# Reading an antibody interface with a Brucella FCD domain protein

The target, an FCD domain protein from Brucella pseudogrignonensis: MNIAKLTSDYRLPAETVLANELGVSRPVLRDALSILKSEGIIEARRGSGNFAKPEPSAQSDFSRPRNMNDLESCLRFRVVIECSAAEEAAKRRNDKDIALIAATIDAMQNGGQSAQTVAENDLDFHLAIARATKNPYYAMTLQFLRPDILFGLELGRQLRSVPTNVTSKRVKEEHLLIFEAIRLGETTQANSSMRQHLISGIERLFGRRSW

The starting antibody Fv: VH: EVQLQESGPSLVKPSQTLSLTCSVTGDSITSKSRSWIRKFPGNKLEYMGYITEGGSTHYHPSLKSRISITRDTSKNQHYLQLSSVTTEDTATYYCANPIGRYWGEGTLVTVSA VL: DIVLTQSPATLSVTPGDSVSLSCRASQSIGLFVHWYQQKSHESPRLLIKYSNILESGIPSRFSGSGSGTDFTLSINSVETEDFGMYFCQQDYGTLMTFGGGTKLEIK

The two are predicted to dock like this:
């Protein structure tokens, strides 16, 4: 498998399909996609549609949603993996792990000065937790899913109808509940706090779909 | 509802070991981390230390040589032992969650001859 | 060892006044500060966690702010039930410590 094939496989659904699947108007979706383009998360090819930008990776088959069901499946798979990661991190973290997770939360407070997107800062929080498990496959799995995760995070951020400061406060509180449980070694609470956080993220993206 | 209750002696002689028990009632068996905090005369609080769900302990450096926090998960109890006490250890002793959402009522311990 | 310095030590006010209590850390601790209230003959009560998150059940007249080294607890329109001791606590890393406290008393 080569980069050219992965790039051709990164084709996003047409705007009409995406708008219908997300329950938003086409102008709202177009504005969101324009921002994703400016952030380098997707690219347009003239006359061919929008394409997710591939991560520099030699061997990723997880890097493209084909439709909104594939994106939702990826995000629900995150729930399974990351709830387990939070639980295991609560058991195995050391002082360095706690400091690294705290640093990702602090970076999100100061995100306007970061070279990274808001979505990238959010994913860094989840990656720091995955590393605190001391099992490298948690972090490797999230890295393989990185393009799909970043796409979903940024799309959700651009499409929400609630003011950004209200949503950012709720997400901050969700992150802090997870961190608190991990810091204190409370494994059941770490699992459940991560579950609630990820499910809330899915609901913020898919919960307004019209049928 | 979760309730924490401290128990133990209210009077301890200098050089003895202070031993306190924290009992938890209600449906909280899955939360096994606990902290001990004391309030001195003069309204100063000291975070003495805590034990995590996994059993790791973290103690204030000034107490590290004298303090032991242990637990018995089958009894849903946590224990504080503070050795070689002096009158300066006279305080109200609390058990709580480490980021103190739930606190016991506190027990006054006086150290005097 | 992270030292939290609270000021003022005592603050005398009339019910209805709005007040601010200060907590300053000896080094940057990010947002990792919590605020407690303790009334006479009661156990401490968590008011604010992580600098500015209001604990469930705490009146909205309480608010918190700050990051890094300087933190503030604000009470908008003090009520008679608000008099007592106020403590900040840091949880940077695994070692936790309290500030020296501020007494809020009736003028």
């Amino acid at each position: 498998m080569n980069i050219a094939k992965l790039t051709s496989d990164y084709r996003l659904p047409a705007e009409t399909v995406l708008a219908n699947e997300l329950g938003v108007s086409r102008p709202v979706l177009r504005d969101a996609l324009s921002i994703l383009k400016s952030e380098g998360i997707i690219e347009a090819r003239r006359g061919s549609g929008n394409f997710a930008k591939p991560e520099p990776s030699a061997q990723s088959d997880f890097s493209r949603p084909r439709n909104m069901n594939d994106l939702e499946s990826c995000l629900r798979f995150r729930v399974v993996i990351e709830c387990s990661a939070a639980e295991e991190a609560a058991k195995r973290r050391n002082d360095k792990d706690i400091a690294l997770i705290a640093a990702t939360i602090d970076a999100m407070q100061n995100g306007g000065q970061s070279a990274q997107t808001v979505a990238e800062n959010d994913l860094d929080f989840h990656l720091a937790i995955a590393r605190a498990t001391k099992n490298p496959y948690y972090a490797m799995t999230l890295q393989f899913l990185r393009p799909d995760i970043l796409f979903g995070l940024e799309l959700g951020r651009q499409l929400r109808s609630v003011p950004t400061n209200v949503t950012s406060k709720r997400v901050k509180e969700e992150h802090l509940l997870i961190f608190e449980a991990i810091r204190l070694g409370e494994t059941t609470q770490a699992n459940s706090s991560m579950r609630q956080h990820l499910i809330s993220g899915i609901e913020r993206l898919f919960g307004r779909r019209s049928w | 509802e979760v309730q924490l209750q401290e128990s133990g002696p209210s009077l301890v002689k200098p050089s003895q070991t202070l031993s306190l028990t924290c009992s938890v009632t209600g449906d909280s068996i899955t939360s096994k981390s606990r902290s001990w905090i004391r309030k001195f005369p003069g309204n100063k609080l000291e975070y003495m230390g805590y034990i995590t769900e996994g059993g790791s302990t973290h103690y204030h450096p000034s107490l590290k040589s004298r303090i032991s926090i242990t637990r018995d998960t089958s009894k849903n109890q946590h224990y504080l032992q503070l050795s070689s006490v002096t009158t300066e250890d006279t305080a109200t002793y609390y058990c709580a969650n480490p980021i103190g959402r739930y606190w016991g009522e506190g027990t006054l311990v006086t150290v005097s001859a | 060892d992270i030292v939290l310095t609270q000021s003022p030590a005592t603050l005398s006010v009339t019910p209805g006044d709005s007040v601010s209590l200060s907590c300053r850390a000896s080094q940057s601790i990010g947002l990792f500060v919590h605020w407690y209230q303790q009334k006479s003959h009661e156990s401490p009560r968590l008011l604010i966690k992580y600098s500015n998150i209001l604990e469930s059940g705490i009146p909205s007249r309480f608010s918190g702010s700050g990051s890094g080294t300087d933190f503030t607890l604000s009470i908008n329109s003090v009520e008679t039930e608000d008099f007592g001791m106020y403590f900040c606590q840091q949880d940077y890393g695994t070692l936790m410590t309290f500030g020296g406290g501020t007494k809020l008393e009736i003028k």

The site is mostly helical. Target Ala102, Leu176, Phe179 and Leu184 offer nonpolar surface, while Glu180, Arg183 and the loop residue Glu186 bring charge.

Binder residues are marked HC (heavy chain) or LC (light chain) and numbered sequentially along each chain; unmarked residues are the target's. None of these binders has been made or tested, so structures and outcomes alike are computed.

## Asparagine in place of LC Asp91

Does this variant bind more or less tightly than the starting design? Far less tightly, by prediction.

In CDR-L3, LC Asp91 rests against Arg183 and hydrogen-bonds to it through the binder backbone. The variant yields no reliable pose, leaving the loss unexplained, and the aspartate stays.

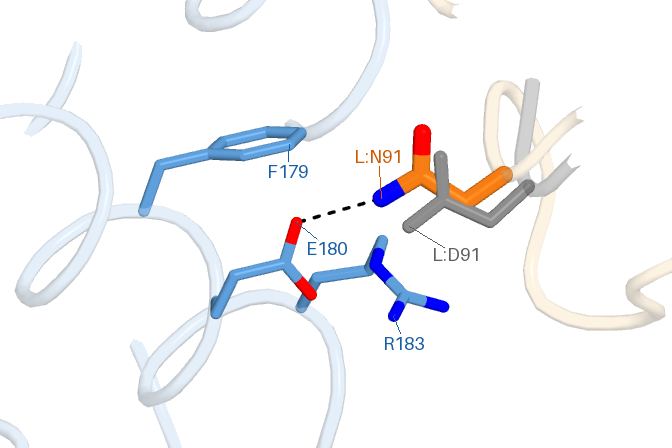
Asparagine in place of LC Asp91 near Phe179, Glu180 and Arg183, with the old side chain gray, the new orange and target residues blue. Here and below, any dashes link polar atoms that lie close in one sampled model; only those that persist from model to model count as bonds in the text.

## HC Thr53, HC Asp54, HC Glu101 and LC Tyr30

Do threonine, aspartate and glutamate in place of HC Glu53, HC Gly54 and HC Arg101, with tyrosine in place of LC Gly30, hold the target more firmly? Yes, predicted binding is firmer, and this becomes the running best.

In CDR-H2, HC Thr53 trades a hydrogen bond to the Thr187 backbone for two with Glu186, plausibly also easing repulsion between glutamates. HC Asp54 bonds to Thr187, and HC Tyr50 to the Leu184 backbone. In CDR-L1, LC Tyr30 covers Ala102, Ala103 and Asp106, where glycine hardly reached. HC position 101 makes no lasting contact either way. No single substitution can claim the gain.

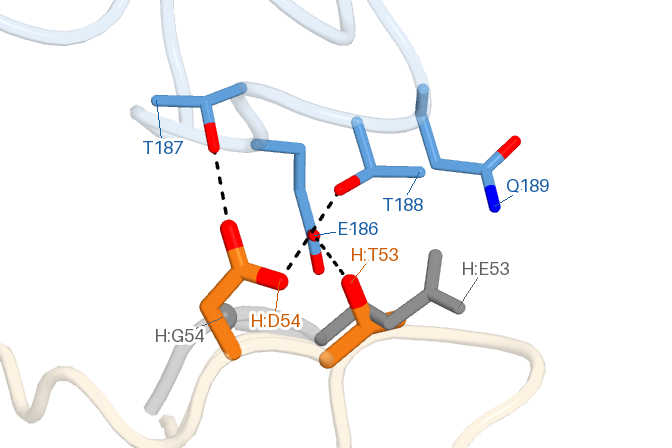
Threonine and aspartate in place of HC Glu53 and HC Gly54 near Glu186 and Thr187, with the old binder laid onto the new pose.

## Lysine in place of HC Asp54

Is this a favourable change? No, it is predicted to be strongly unfavourable.

The aspartate hydrogen-bonds to Thr187. Lysine is longer and oppositely charged, but without a dependable pose the cause stays open.

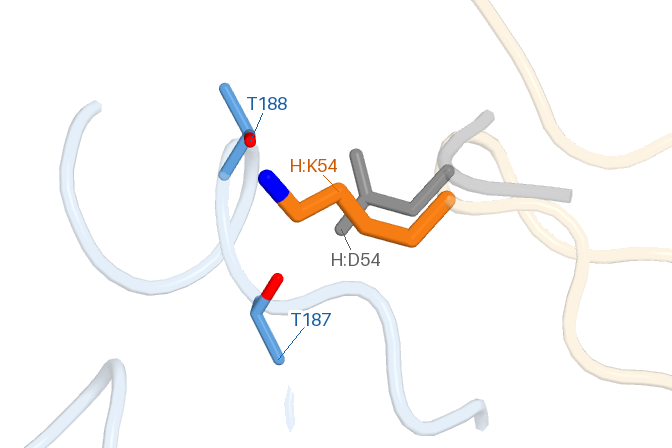
Lysine in place of HC Asp54 near Thr187 and Thr188, with the variant laid onto the earlier pose.

## Histidine in place of HC Thr53

Does this variant lose affinity? Yes, much predicted affinity is lost.

Threonine holds Glu186 through both backbone and side chain. A bulky ring may not fit that arrangement, though the variant cannot be placed with confidence.

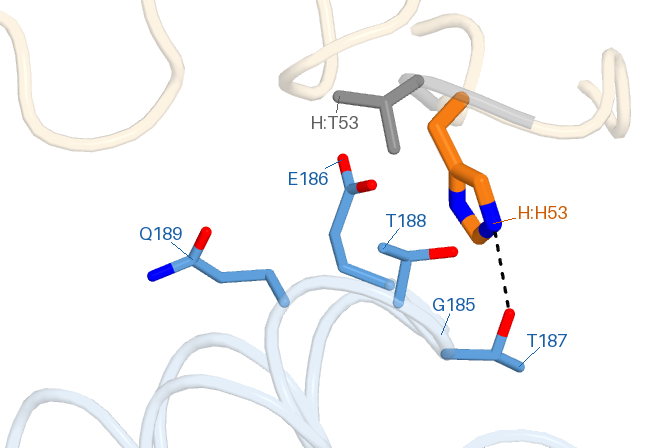
Histidine in place of HC Thr53 near Gly185, Glu186 and Thr187.

## Glutamine in place of LC Gly93

Does this variant bind more or less tightly than the running best? More tightly in the model, and it is carried forward.

Glycine's backbone bonds to Arg183. Glutamine instead lies against Asp95, and neighbouring LC Thr94 gains a backbone hydrogen bond to that aspartate. Extending CDR-L3's reach probably explains the gain.

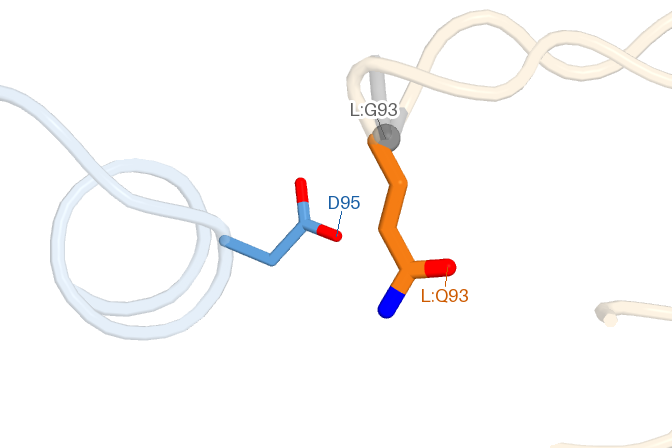
Glutamine in place of LC Gly93 beside Asp95.

## HC Arg33, HC Asn52, HC His99 and LC Arg31

Do arginine, asparagine and histidine in place of HC Ser33, HC Thr52 and HC Ile99, with arginine in place of LC Leu31, give a firmer hold? No, a far weaker one is predicted.

HC Arg33 and LC Arg31 form salt bridges with Glu180 and Asp106 respectively, and HC His99 hydrogen-bonds to Glu180. However, the HC Ser33 bond to Glu186 disappears, as do HC Thr53's backbone bond and packing there. The new charge pairs apparently cannot compensate.

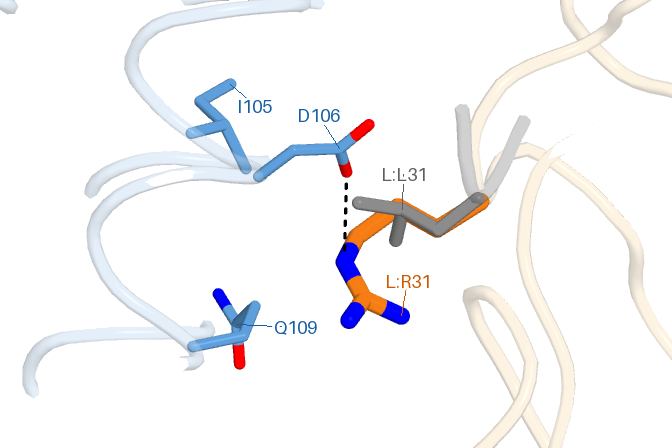
Arginine in place of LC Leu31 near Ile105, Asp106 and Gln109.

## HC Asn52 and HC Ile53

Are asparagine in place of HC Thr52 and isoleucine in place of HC Thr53 favourable? No, modelled binding is far worse.

Both threonines touch Glu186, and no trustworthy pose emerges without them. Isoleucine lacks a hydrogen-bonding hydroxyl, which may matter, but either substitution could be responsible.

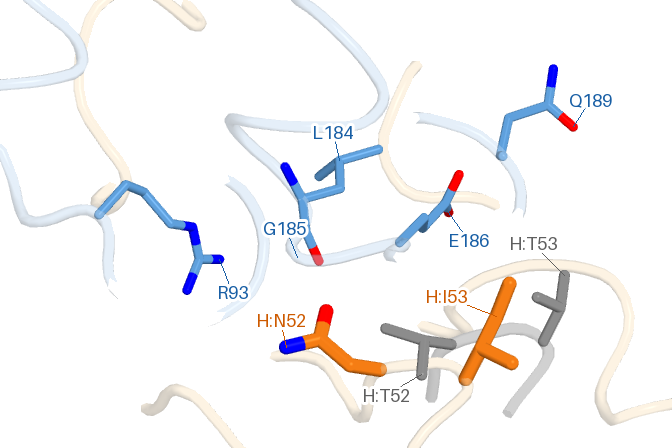
Asparagine and isoleucine in place of HC Thr52 and HC Thr53 near Leu184, Gly185 and Glu186.

## Aspartate in place of HC Tyr50

Does this variant lose affinity? Yes, the computed loss is large.

This CDR-H2 tyrosine leans on Leu184 and bonds to its backbone. A short, charged side chain probably suits that nonpolar neighbour poorly, although there is no reliable pose to check.

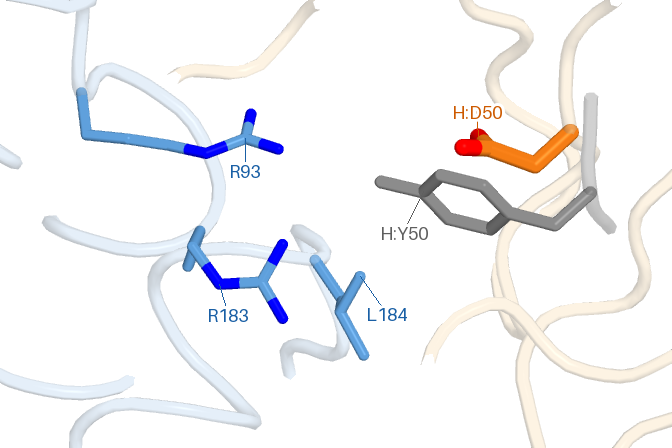
Aspartate in place of HC Tyr50 near Arg93, Arg183 and Leu184.

## HC Ile50 and HC Lys99

With isoleucine in place of HC Tyr50 and lysine in place of HC Ile99, is binding tighter or weaker? It is predicted to be far weaker.

HC Ile50 still touches Leu184 but cannot bond to its backbone. In CDR-H3, HC Lys99 adds a salt bridge to Glu180, yet HC Thr53 loses both hydrogen bonds to Glu186 and LC Gln93 leaves Asp95. These losses may outweigh the bridge.

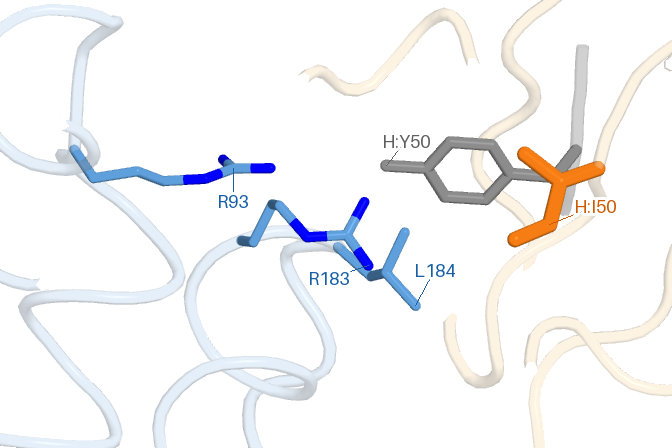
Isoleucine in place of HC Tyr50 near Arg93, Arg183 and Leu184.

## HC Arg54 and LC Phe92

Do arginine in place of HC Asp54 and phenylalanine in place of LC Tyr92 hold the target more firmly? No, about as firmly by prediction, so neither is kept.

Both rings cover Ala99 and Ala102, suggesting the hydroxyl is dispensable. HC Asp54 now only grazes Thr187, as does arginine. Positive charge alone therefore seems not to explain the earlier lysine result.

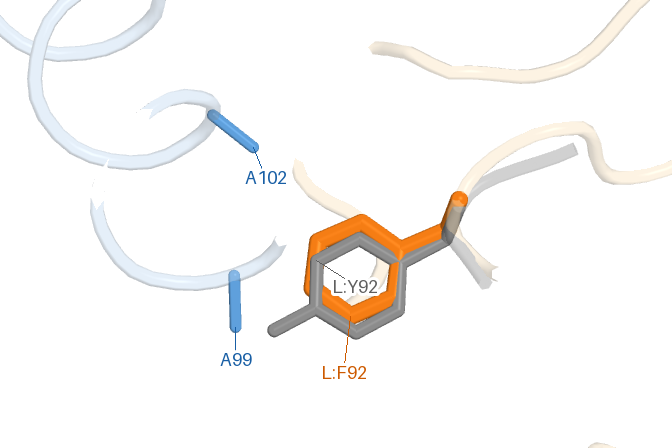
Phenylalanine in place of LC Tyr92 beside Ala99 and Ala102.

## HC Ile32 and LC Pro31

Are isoleucine in place of HC Lys32 and proline in place of LC Leu31 favourable? No, the prediction is unfavourable.

HC position 32 merely brushes Glu186 either way. Proline gives up leucine's contacts with Ile105 and Asp106, LC Tyr30 leaves Ala102 and Ala103, and LC Ser67 loses its bond to Asp106. Proline may distort CDR-L1, though it is not tested alone.

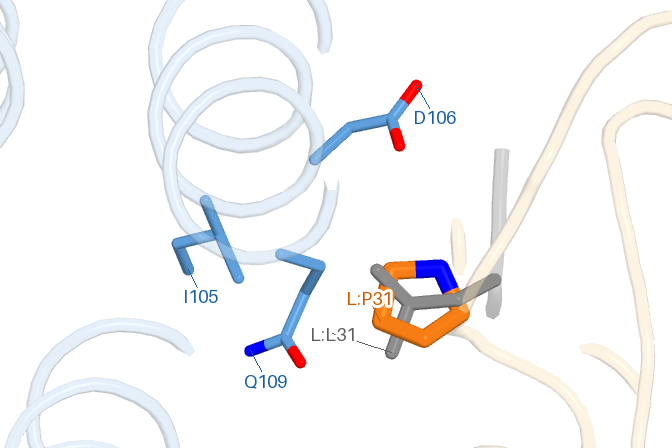
Proline in place of LC Leu31 near Ile105, Asp106 and Gln109.

## LC Met53 and LC Val91

Do methionine in place of LC Ile53 and valine in place of LC Asp91 cost affinity? No, predicted affinity rises greatly, giving a new running best.

In CDR-L2, methionine lies along Glu173 and Leu176, whereas isoleucine touched Lys172. Valine keeps the backbone bond to Arg183 but surrenders aspartate's packing and salt bridge there. Better CDR-L2 packing and removing an acid near Glu180 may both help. Their shares are unknown, and the earlier asparagine result suggests that removing the charge is not enough.

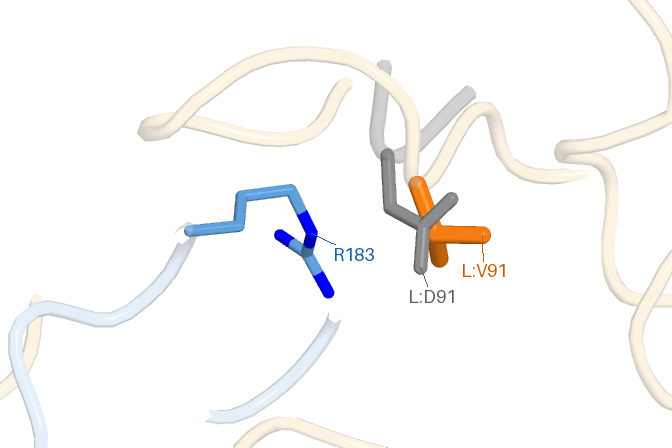
Valine in place of LC Asp91 beside Arg183.

## HC Arg33 and HC Asp50

With arginine in place of HC Ser33 and aspartate in place of HC Tyr50, is binding tighter or weaker? Weaker, in the model.

In CDR-H1, arginine exchanges serine's two bonds to Glu186 for a Glu180 salt bridge, while approaching the like-charged Arg183. Aspartate loses tyrosine's hold on Leu184, and CDR-H3 packing against Leu184 and Glu180 disappears. Both substitutions may contribute.

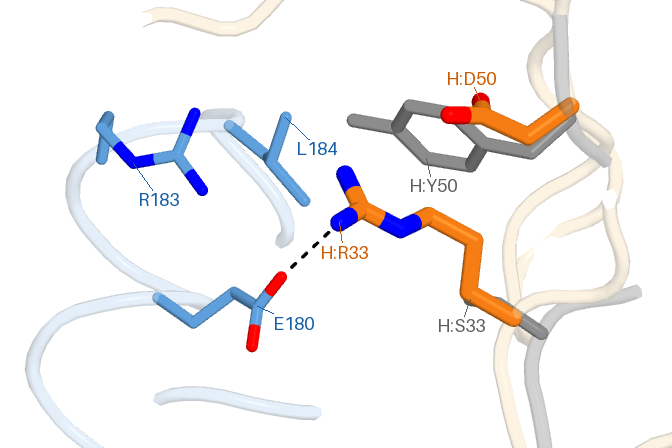
Arginine and aspartate in place of HC Ser33 and HC Tyr50 near Glu180, Arg183 and Leu184, with the old binder laid onto the new pose.

## HC Asn50 and HC Asn54

Do asparagines in place of HC Tyr50 and HC Asp54 give a firmer hold? No, predicted binding is about equal, and the running best stays.

HC Asn50 scarcely reaches Leu184, while HC Asn54 turns a faint Thr187 contact into a hydrogen bond. The effects may cancel, or the tyrosine may not be essential.

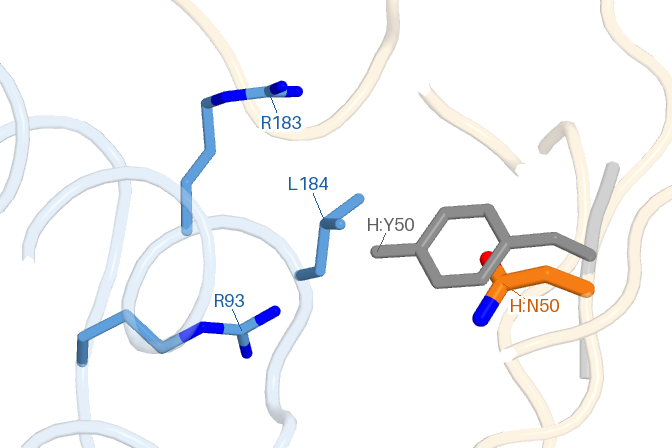
Asparagine in place of HC Tyr50 near Arg93, Arg183 and Leu184.

## Methionine in place of LC Phe32

Is this a favourable change? It is predicted to be neutral, and phenylalanine stays.

Both side chains nestle against Ala102, Ile105, Leu176 and Phe179, while CDR-L2 gains contacts with Phe179 and Lys172 in the variant. This patch seems to need nonpolar bulk more than an aromatic ring.

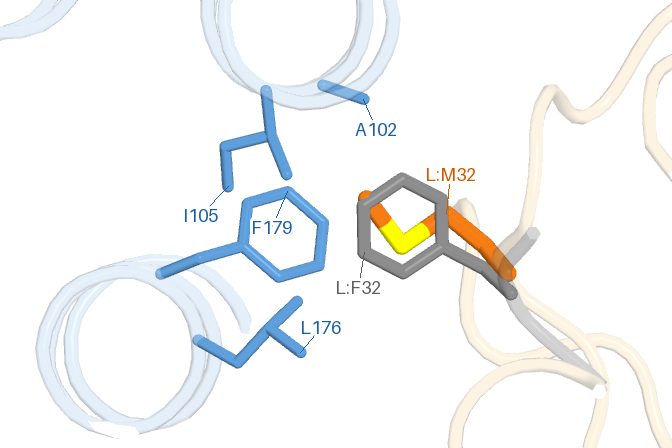
Methionine in place of LC Phe32 among Ala102, Ile105, Leu176 and Phe179.

## What this target wants from a binder

The best design overall: VH: EVQLQESGPSLVKPSQTLSLTCSVTGDSITSKSRSWIRKFPGNKLEYMGYITTDGSTHYHPSLKSRISITRDTSKNQHYLQLSSVTTEDTATYYCANPIGEYWGEGTLVTVSA VL: DIVLTQSPATLSVTPGDSVSLSCRASQSIYLFVHWYQQKSHESPRLLIKYSNMLESGIPSRFSGSGSGTDFTLSINSVETEDFGMYFCQQVYQTLMTFGGGTKLEIK

It carries HC Thr53, HC Asp54, HC Glu101, LC Tyr30, LC Met53, LC Val91 and LC Gln93. Its interface is confidently modelled, and its predicted binding is far better than the starting design's.

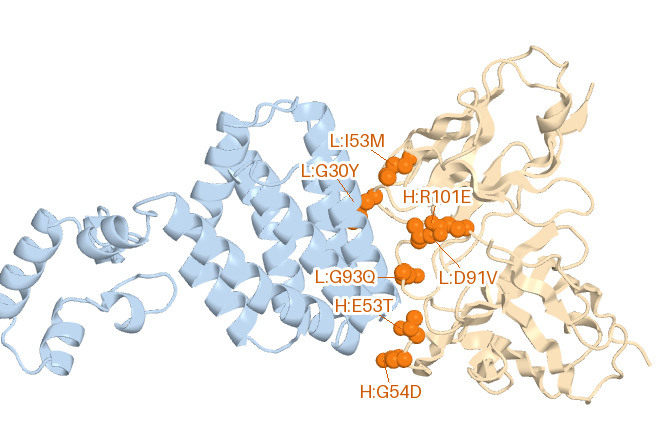
The final complex, with the target pale blue, the binder pale orange and side chains that differ from the start as orange spheres.

On the heavy chain, the predictions favour small hydroxyl-bearing residues around Glu186: HC Ser33, HC Thr52 and especially HC Thr53. HC Tyr50 suits Leu184, although asparagine is tolerated there alongside HC Asn54.

On the light chain, they favour aromatic or nonpolar side chains against the helices: LC Tyr30, LC Met53, phenylalanine or methionine at LC 32, and a ring at LC 92. They also favour LC Gln93, with CDR-L3 reaching Asp95 and bonding to Arg183 through its backbone, and LC Val91 in combination with LC Met53.

They disfavour aspartate at HC 50, histidine at HC 53, lysine at HC 54, asparagine at LC 91 and probably proline at LC 31. They also argue against pursuing Glu180 at the expense of Glu186: every variant that adds a salt bridge to the first loses hydrogen bonds to the second and is predicted to bind less well.